# Minibinder design against a bacterial thioesterase

The target was a bacterial thioesterase, a member of the enzyme class that hydrolyzes thioester bonds.

Target sequence: MTNNFKNLNDDNNLANGFTNFEGDNLDNYLGHEMIEIKQNYVKSKITVKDHHKQPMGLVHGGLFSTLAETICSYGANFSDKGTFVGVNNNTDFLLSVQEGEILCIAEPVKIGRSYQLWECKMYHDQKLCAISKVRLSKIK

The starting binder had 63 residues, arranged as two helices joined by a loop.

Starting design: GGLTKEERENLEVAKNMRDYFRELLRMHRENEGGFRMSPSEVRKHEAALAHSKRVVARLEAKA

The predicted pose of the binder on its target:
Amino acid sequence: MTNNFKNLNDDNNLANGFTNFEGDNLDNYLGHEMIEIKQNYVKSKITVKDHHKQPMGLVHGGLFSTLAETICSYGANFSDKGTFVGVNNNTDFLLSVQEGEILCIAEPVKIGRSYQLWECKMYHDQKLCAISKVRLSKIK
Amino acid sequence: GGLTKEERENLEVAKNMRDYFRELLRMHRENEGGFRMSPSEVRKHEAALAHSKRVVARLEAKA
Repeated sequence: MTNNFKNLNDDNNLANGFTNFEGDNLDNYLGHEMIEIKQNYVKSKITVKDHHKQPMGLVHGGLFSTLAETICSYGANFSDKGTFVGVNNNTDFLLSVQEGEILCIAEPVKIGRSYQLWECKMYHDQKLCAISKVRLSKIK
Repeated sequence: GGLTKEERENLEVAKNMRDYFRELLRMHRENEGGFRMSPSEVRKHEAALAHSKRVVARLEAKA
């Protein structure tokens, strides 16, 4: 699979040319797409597919937590020196989603010496549908 | 010459990206803590490292 950003890249967008979610990983199997990486800011999206849904046909709440975990982790690791891993993820589900796109935006709440706290806001049709706080701990 | 404020911020992010991918690849090579990636994940991380290095080199040359 070719990198989807290879031919459409803005030179100022650090997501360009980088194979973020290719390979054998959860984000690739879900179809998660990195859109933009800047200092203290990560944007991604996902297009809803049937395998994202719980039995009643709505996007599974766990999908929101998974998306948030990924982009907050990249945000933390790209915003400071060291290696950080997620140690807590709290997600509030605000609106049900059935189809279409979910846009994810992660920004830090706190960048400390031994931990970071990031917030991920998730939008469907320009409405906030979920919000997560992800705490990451420094391991190196 | 020189970098704008935005370019200085981008350079710092790119260095952190480079260092992160370099560290993951080192952990894999050295089997640190049993850390192991599949061949496809290794190729992904090698491509990401190469991209991050190119961004760093480009911005440092402009500095």

The site centered on the target's Leu14, Phe18 and Phe78, with polar loop residues around them and Lys140 at one edge. Binder helix 1 lay across Phe78 and its neighbors, while helix 2 followed the stretch from Leu14 to Asn25. All structures here were modeled, so every effect on binding is a prediction rather than a measurement.

## 1. Ala48Pro

The alanine 48 to proline variant showed improved predicted binding over the starting design. In helix 2, the alanine had only grazed target Thr19, whereas the proline ring rested against target Gly17 and Phe18. Binder Ala14 also gained contact with target Leu14, and binder Lys44 shifted toward target Asn25. Proline often strains a helix, but here the closer nonpolar fit apparently outweighed any cost. The substitution was kept.

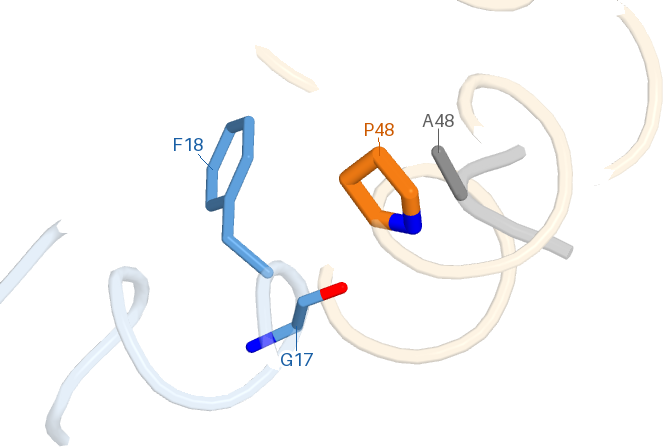
Ala48Pro beside target Gly17 and Phe18, with the old side chain in gray, the new one in orange and target residues in blue. Dashes in these pictures mark polar contacts in a single prediction; a bond that most other predictions lack is treated as absent in the text.

## 2. Pro48Met

With proline 48 changed to methionine, affinity was expected to stay put. Methionine covered the same target residues, Gly17 and Phe18, suggesting that this contact mattered more than proline's rigid ring. Elsewhere, binder Tyr20 reached target Thr83, while binder Phe21 lost target Phe18. Proline stayed.

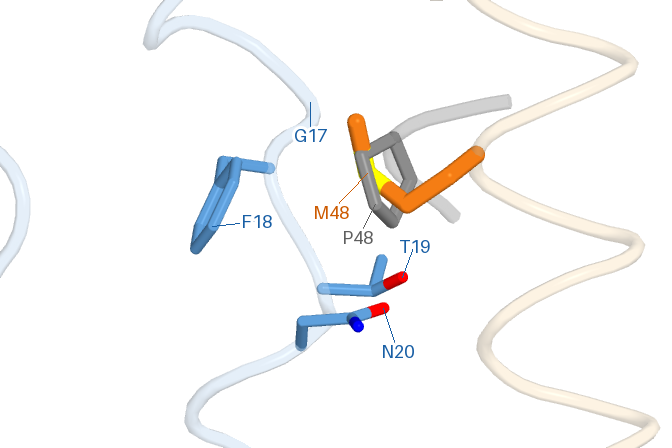
Pro48Met near target Gly17, Phe18, Thr19 and Asn20.

## 3. Glu9Gln and Val55His

The binder bearing glutamate 9 to glutamine and valine 55 to histidine fell far short of the best design so far in predicted binding. Gln9 loosened helix 1's contact with target Gln39. His55, in helix 2, still met target Leu14, but offered a polar ring to a hydrocarbon side chain. Hydrogen bonds from binder Lys44 and His51 also disappeared. Either substitution could have been responsible, and neither was kept.

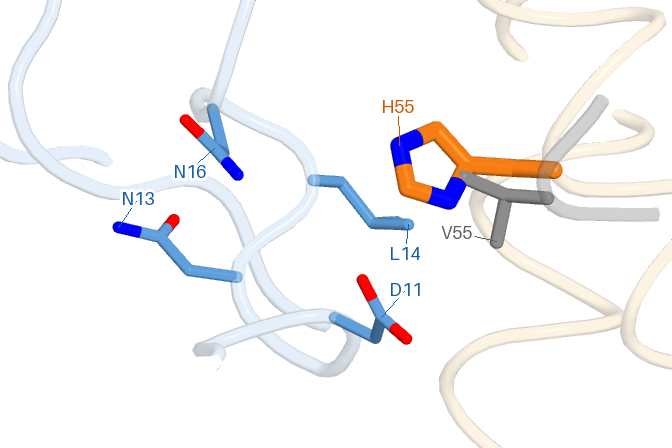
Val55His near target Asp11, Asn13, Leu14 and Asn16.

## 4. Asn16Glu and Leu59Asn

For the variant with asparagine 16 to glutamate and leucine 59 to asparagine, computed affinity fell sharply. No reliable bound arrangement emerged. Binder Asn16, in helix 1, had hydrogen-bonded to the backbone of target Phe78 and lain beside target Asp80. Glutamate cannot normally donate such a bond and might be repelled by the aspartate. Binder Leu59 had only brushed target Asn12, but its part was not tested separately. Both substitutions were dropped.

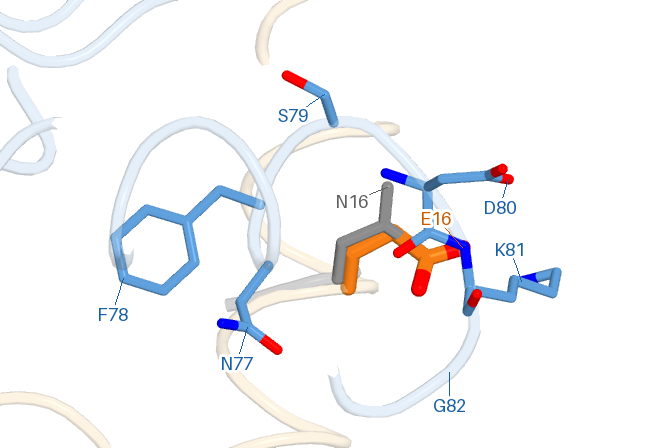
Asn16Glu, laid onto the earlier design's pose, near target Phe78, Ser79 and Asp80.

## 5. Asn10Ser, Asn16Tyr and His51Glu

The variant combining asparagine 10 to serine, asparagine 16 to tyrosine and histidine 51 to glutamate showed greatly reduced predicted binding. It could not be placed on the target with confidence and was discarded. The replaced residues had hydrogen-bonded to the target backbone at Asn12, Phe78 and Asn13, respectively. Such bonds depend on side-chain length and direction, so the new residues may have been unable to reproduce them.

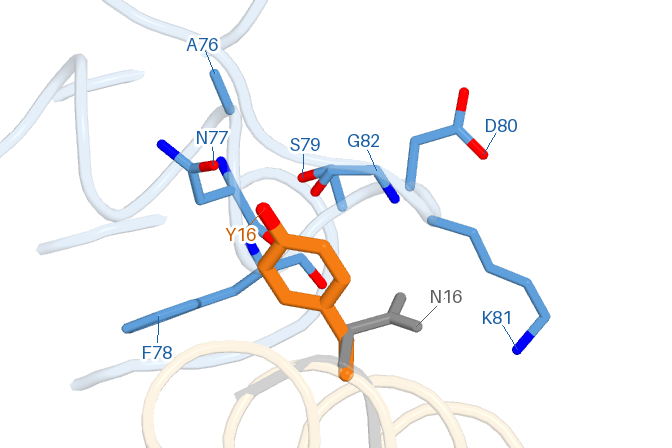
Asn16Tyr, laid onto the earlier design's pose, near target Asn77, Phe78 and Asp80.

## 6. Lys44Arg

On changing lysine 44 to arginine, affinity was predicted to hold steady. The lysine, in helix 2, had made a hydrogen bond to target Asn25 and a salt bridge to target Asp27. Arginine made neither, lying instead against target Phe21 and Asn25. Those polar links may have been worth little, or the new contact may have offset their loss. Lysine was retained.

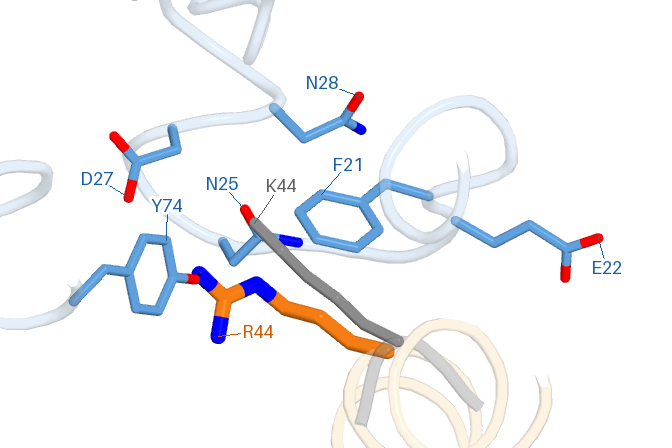
Lys44Arg near target Phe21, Asn25 and Asp27.

## 7. Glu9Gln, Met17Glu and Glu41Lys

The binder bearing glutamate 9 to glutamine, methionine 17 to glutamate and glutamate 41 to lysine was predicted to underperform the best design so far by a wide margin. Its position on the target was uncertain. Binder Met17, in helix 1, had nestled among target Leu14, Phe18 and Phe78, where burying a charge would probably be costly. The changes facing target Gln39 and Asn25 could also have contributed. None was carried forward.

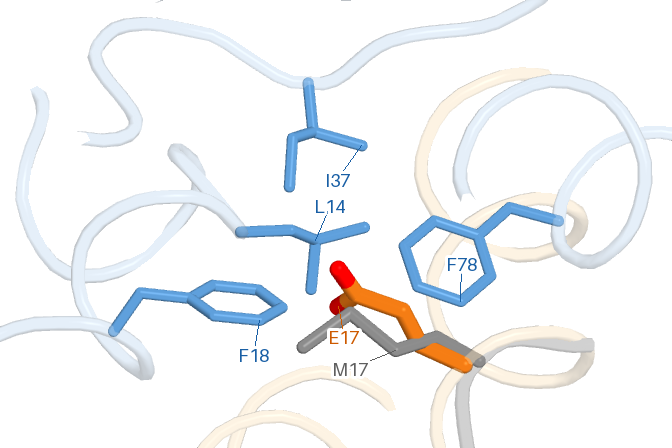
Met17Glu, laid onto the earlier design's pose, among target Leu14, Phe18, Ile37 and Phe78.

## 8. Tyr20Trp, Ser52Ala and Leu59Gln

For the variant with tyrosine 20 to tryptophan, serine 52 to alanine and leucine 59 to glutamine, modeled affinity stayed level. Trp20, in helix 1, kept the tyrosine's contacts with target Tyr74, Asn77 and Phe78, reached Thr83 and hydrogen-bonded to Asn77. Binder positions 52 and 59 remained at the fringe. The larger ring seemed to fit, but the set brought no net gain and was not adopted.

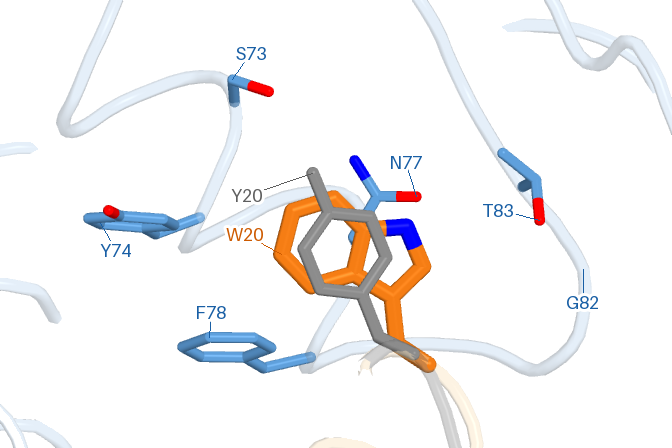
Tyr20Trp near target Tyr74, Asn77, Phe78 and Thr83.

## 9. Val13Leu and Glu23Ile

The variant with valine 13 to leucine and glutamate 23 to isoleucine showed reduced predicted binding. In helix 1, Leu13 traded the valine's contact with target Leu14 for one with Phe78, and Ile23 gave up the glutamate's contact with target Lys140. The salt bridge from binder Glu32 to that lysine vanished too. Either the altered fit or the loss of acidic partners could explain the decline. Both substitutions were dropped.

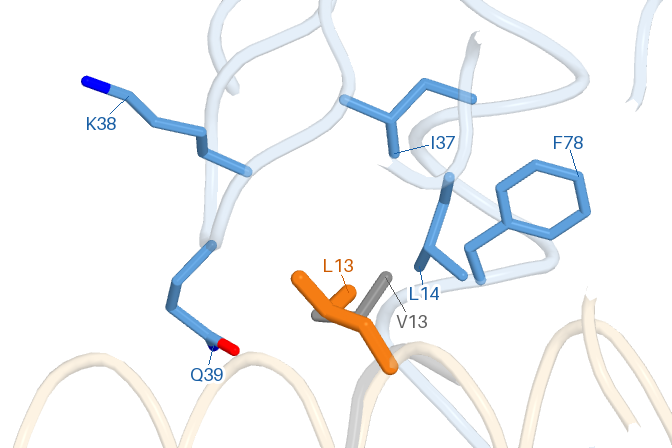
Val13Leu near target Leu14, Lys38, Gln39 and Phe78.

## 10. Lys44Phe and Val55Leu

With lysine 44 changed to phenylalanine and valine 55 to leucine, affinity was expected to increase. Phe44 gave up the lysine's polar links and lay against target Glu22 and Gly23, where glycine leaves backbone open to a flat ring. Leu55 kept contact with target Leu14 and extended to Asn12. Binder Glu41 also settled against target Gly23 and Asp24, hydrogen-bonding to the latter's backbone. Helix 2 appeared better seated at both ends, and the pair was carried forward together.

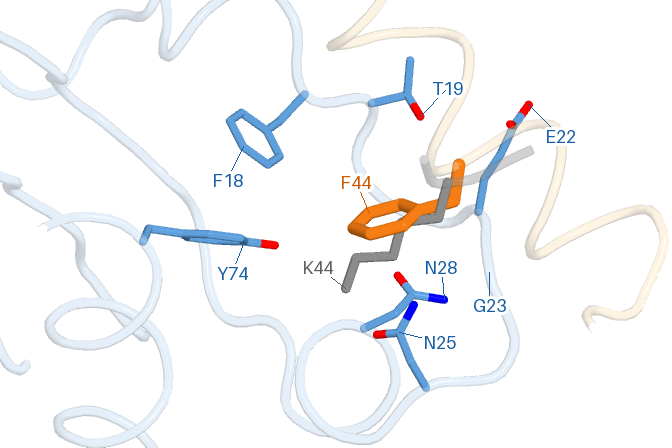
Lys44Phe near target Phe18, Glu22, Gly23 and Asn25.

## 11. Met17Gly, Glu41Ala and Arg58Lys

The binder bearing methionine 17 to glycine, glutamate 41 to alanine and arginine 58 to lysine did much worse than the best design so far in predicted binding. Glycine, which also tends to destabilize helices, largely vacated the space among target Leu14, Phe18 and Phe78. Ala41 lost the hydrogen bonds to target Asp24 and Asn25. Lys58 exchanged a hydrogen bond to target Asn12 for a salt bridge to Asp11, apparently too little to compensate. The set was rejected.

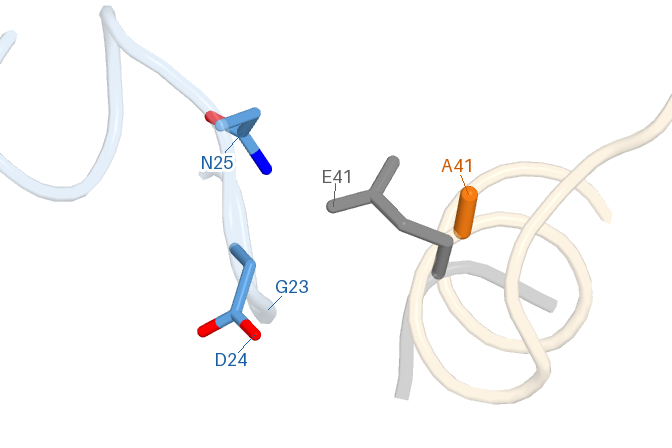
Glu41Ala near target Gly23, Asp24 and Asn25.

## 12. Ala14Met, Ser52Asp and Leu55Asn

For the variant with alanine 14 to methionine, serine 52 to aspartate and leucine 55 to asparagine, predicted affinity dropped steeply. Modeling gave no dependable complex. All three binder positions had bordered target Leu14, so methionine may have crowded it, while aspartate and asparagine would have made its surroundings more polar. None was kept.

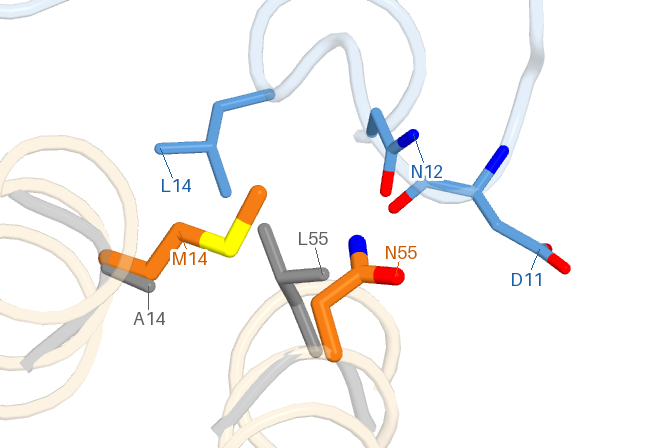
Leu55Asn and Ala14Met, laid onto the earlier design's pose, near target Asp11, Asn12 and Leu14.

## 13. Ser52Ala

The serine 52 to alanine variant showed weaker predicted binding. Both side chains only skimmed target Leu14 from helix 2, although binder Phe44 lost contact with target Gly23. The contacts offered no clear explanation, and the same substitution had been part of a neutral set in variant 8, on an earlier design. Serine stayed.

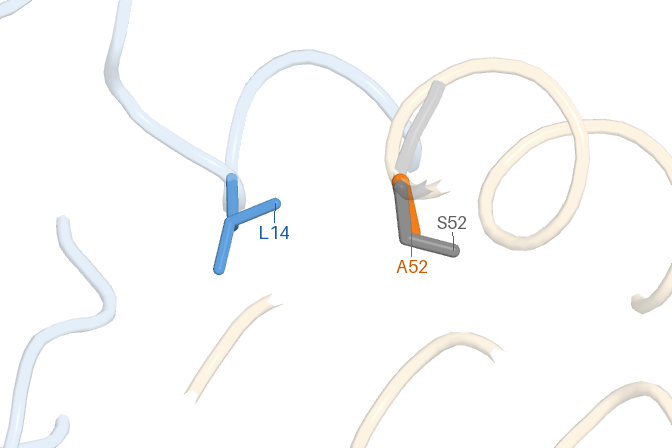
Ser52Ala beside target Leu14.

## 14. Glu32Phe

On changing glutamate 32 to phenylalanine, affinity was predicted to decrease. The glutamate, in the binder's loop, had formed a salt bridge with target Lys140, which the uncharged ring scarcely reached. As this was the only substitution, it gave fairly direct evidence that the charge pairing helped. Glutamate was retained.

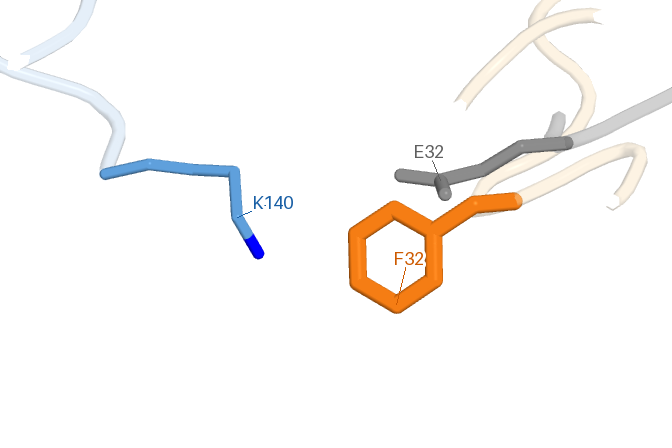
Glu32Phe beside target Lys140.

## 15. Glu41Asn, His45Ala and His51Phe

The binder bearing glutamate 41 to asparagine, histidine 45 to alanine and histidine 51 to phenylalanine was predicted to outperform the best design so far. Phe51 lost the histidine's backbone hydrogen bond but spread across target Asp11, Asn13, Leu14, Asn16 and Gly17. Asn41 preserved hydrogen bonds to target Asn25 and the backbone of Asp24 without bringing a negative charge near that aspartate. Binder position 45 made no lasting contact before or after. Binder Ser40 also bonded to the Asp24 backbone, and binder Phe44 moved onto target Phe18. Broader coverage and less repulsion were both plausible causes, and all three substitutions were kept.

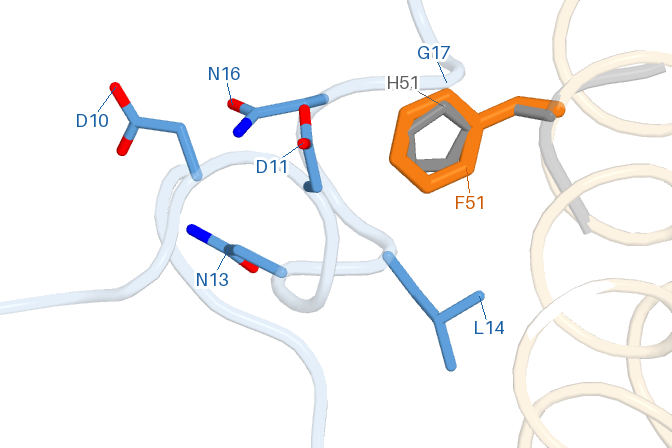
His51Phe near target Asp11, Asn13, Leu14, Asn16 and Gly17.

## 16. Arg36Lys and Asn41Asp

For the variant with arginine 36 to lysine and asparagine 41 to aspartate, computed affinity fell. Binder loop position 36 had no stable target contact in either form. Asp41 lost the hydrogen bonds to target Asp24 and Asn25, making it the likelier cause. Charge alone may not explain this, since the longer glutamate had bonded here earlier. Neither substitution was kept.

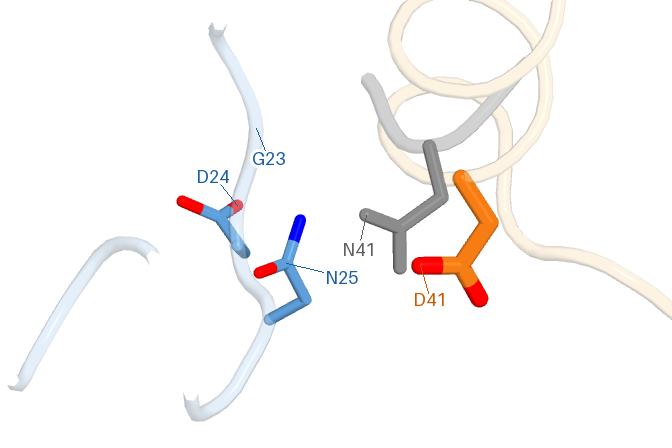
Asn41Asp near target Gly23, Asp24 and Asn25.

## 17. Pro48Trp and Phe51Met

The variant with proline 48 to tryptophan and phenylalanine 51 to methionine showed much weaker predicted binding. Trp48 left target Gly17 and reached Ala15 and Ile37, while Met51 touched only target Leu14 and Phe18. Binder Met17 and Phe21 both lost target Phe18. The bulky tryptophan may have disturbed the core just as position 51 lost its broad coverage. The pair was discarded.

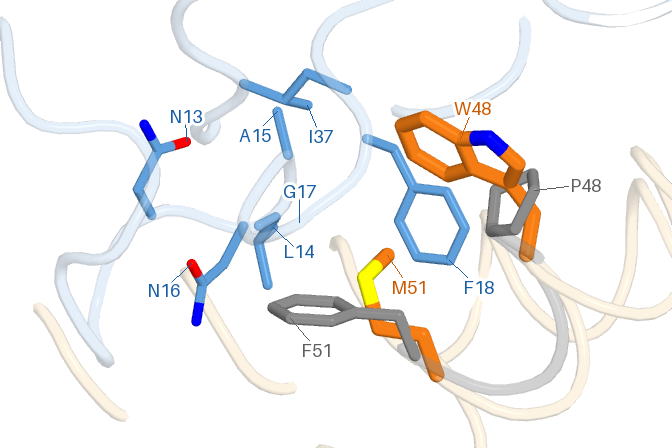
Phe51Met and Pro48Trp near target Leu14, Ala15, Gly17, Phe18 and Ile37.

## 18. Tyr20Met, Arg43Lys and Phe44Met

With tyrosine 20 changed to methionine, arginine 43 to lysine and phenylalanine 44 to methionine, affinity was expected to decrease sharply. Met20 still met target Asn77 and Phe78 and added Tyr74, while Lys43 lost a faint contact with target Asn20. Met44 moved from target Phe18 and Asn28 to Phe21 and Glu22. Flexible chains may have fitted less snugly than the aromatic rings they replaced. None was adopted.

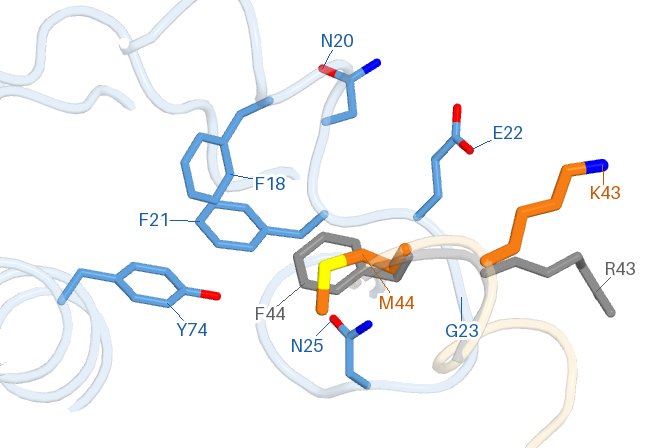
Phe44Met and Arg43Lys near target Phe18, Asn20, Phe21 and Glu22.

## 19. Glu9Val and Phe21Arg

The binder bearing glutamate 9 to valine and phenylalanine 21 to arginine lagged far behind the best design so far in predicted binding. No trustworthy binding mode was found. Binder Phe21, in helix 1, had leaned on target Phe18 and Phe78, a nonpolar setting probably ill suited to arginine's charge. Replacing Glu9, which had touched target Gln39, may also have mattered. Both substitutions were dropped.

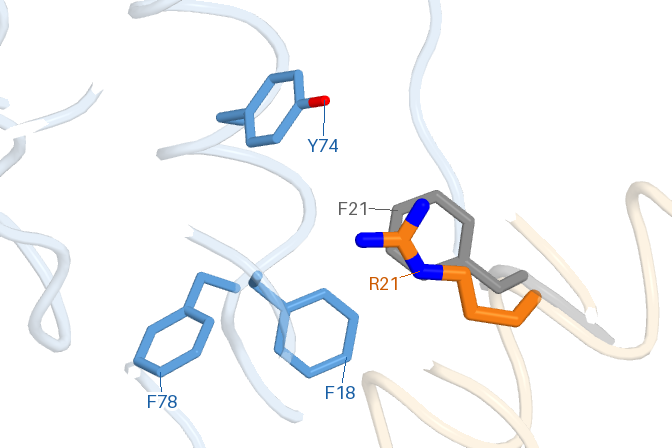
Phe21Arg near target Phe18, Tyr74 and Phe78.

## Final design and what the target favored

Variant 15 was the best overall, with a confidently modeled interface and far better predicted binding than the start. It carried Asn41, Phe44, Ala45, Pro48, Phe51 and Leu55, all in helix 2.

Final design: GGLTKEERENLEVAKNMRDYFRELLRMHRENEGGFRMSPSNVRFAEAPLAFSKRLVARLEAKA

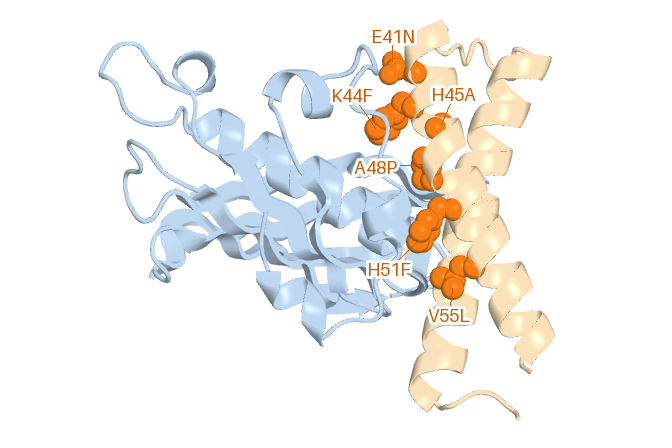
The final complex, with the target in pale blue, the binder in pale orange and side chains that differ from the start as orange spheres.

The predictions favored a nonpolar core over target Leu14, Phe18 and Phe78, supplied by binder Val13, Ala14, Met17, Phe21 and Leu55. They favored aromatic rings at binder positions 20, 44 and 51, and proline or methionine at 48 against target Gly17 and Phe18.

Around that core, they favored asparagines at binder positions 10, 16 and 41 for hydrogen bonds to the target backbone, and glutamates at 32 and probably 23 for target Lys140.

Changes to avoid included charge or lost bulk in the core, polar residues at binder position 55, tryptophan at 48, aspartate or alanine at 41, alanine at 52 and loss of the salt bridge from 32. Most of these preferences came from combined substitutions, so they are less certain for any single position.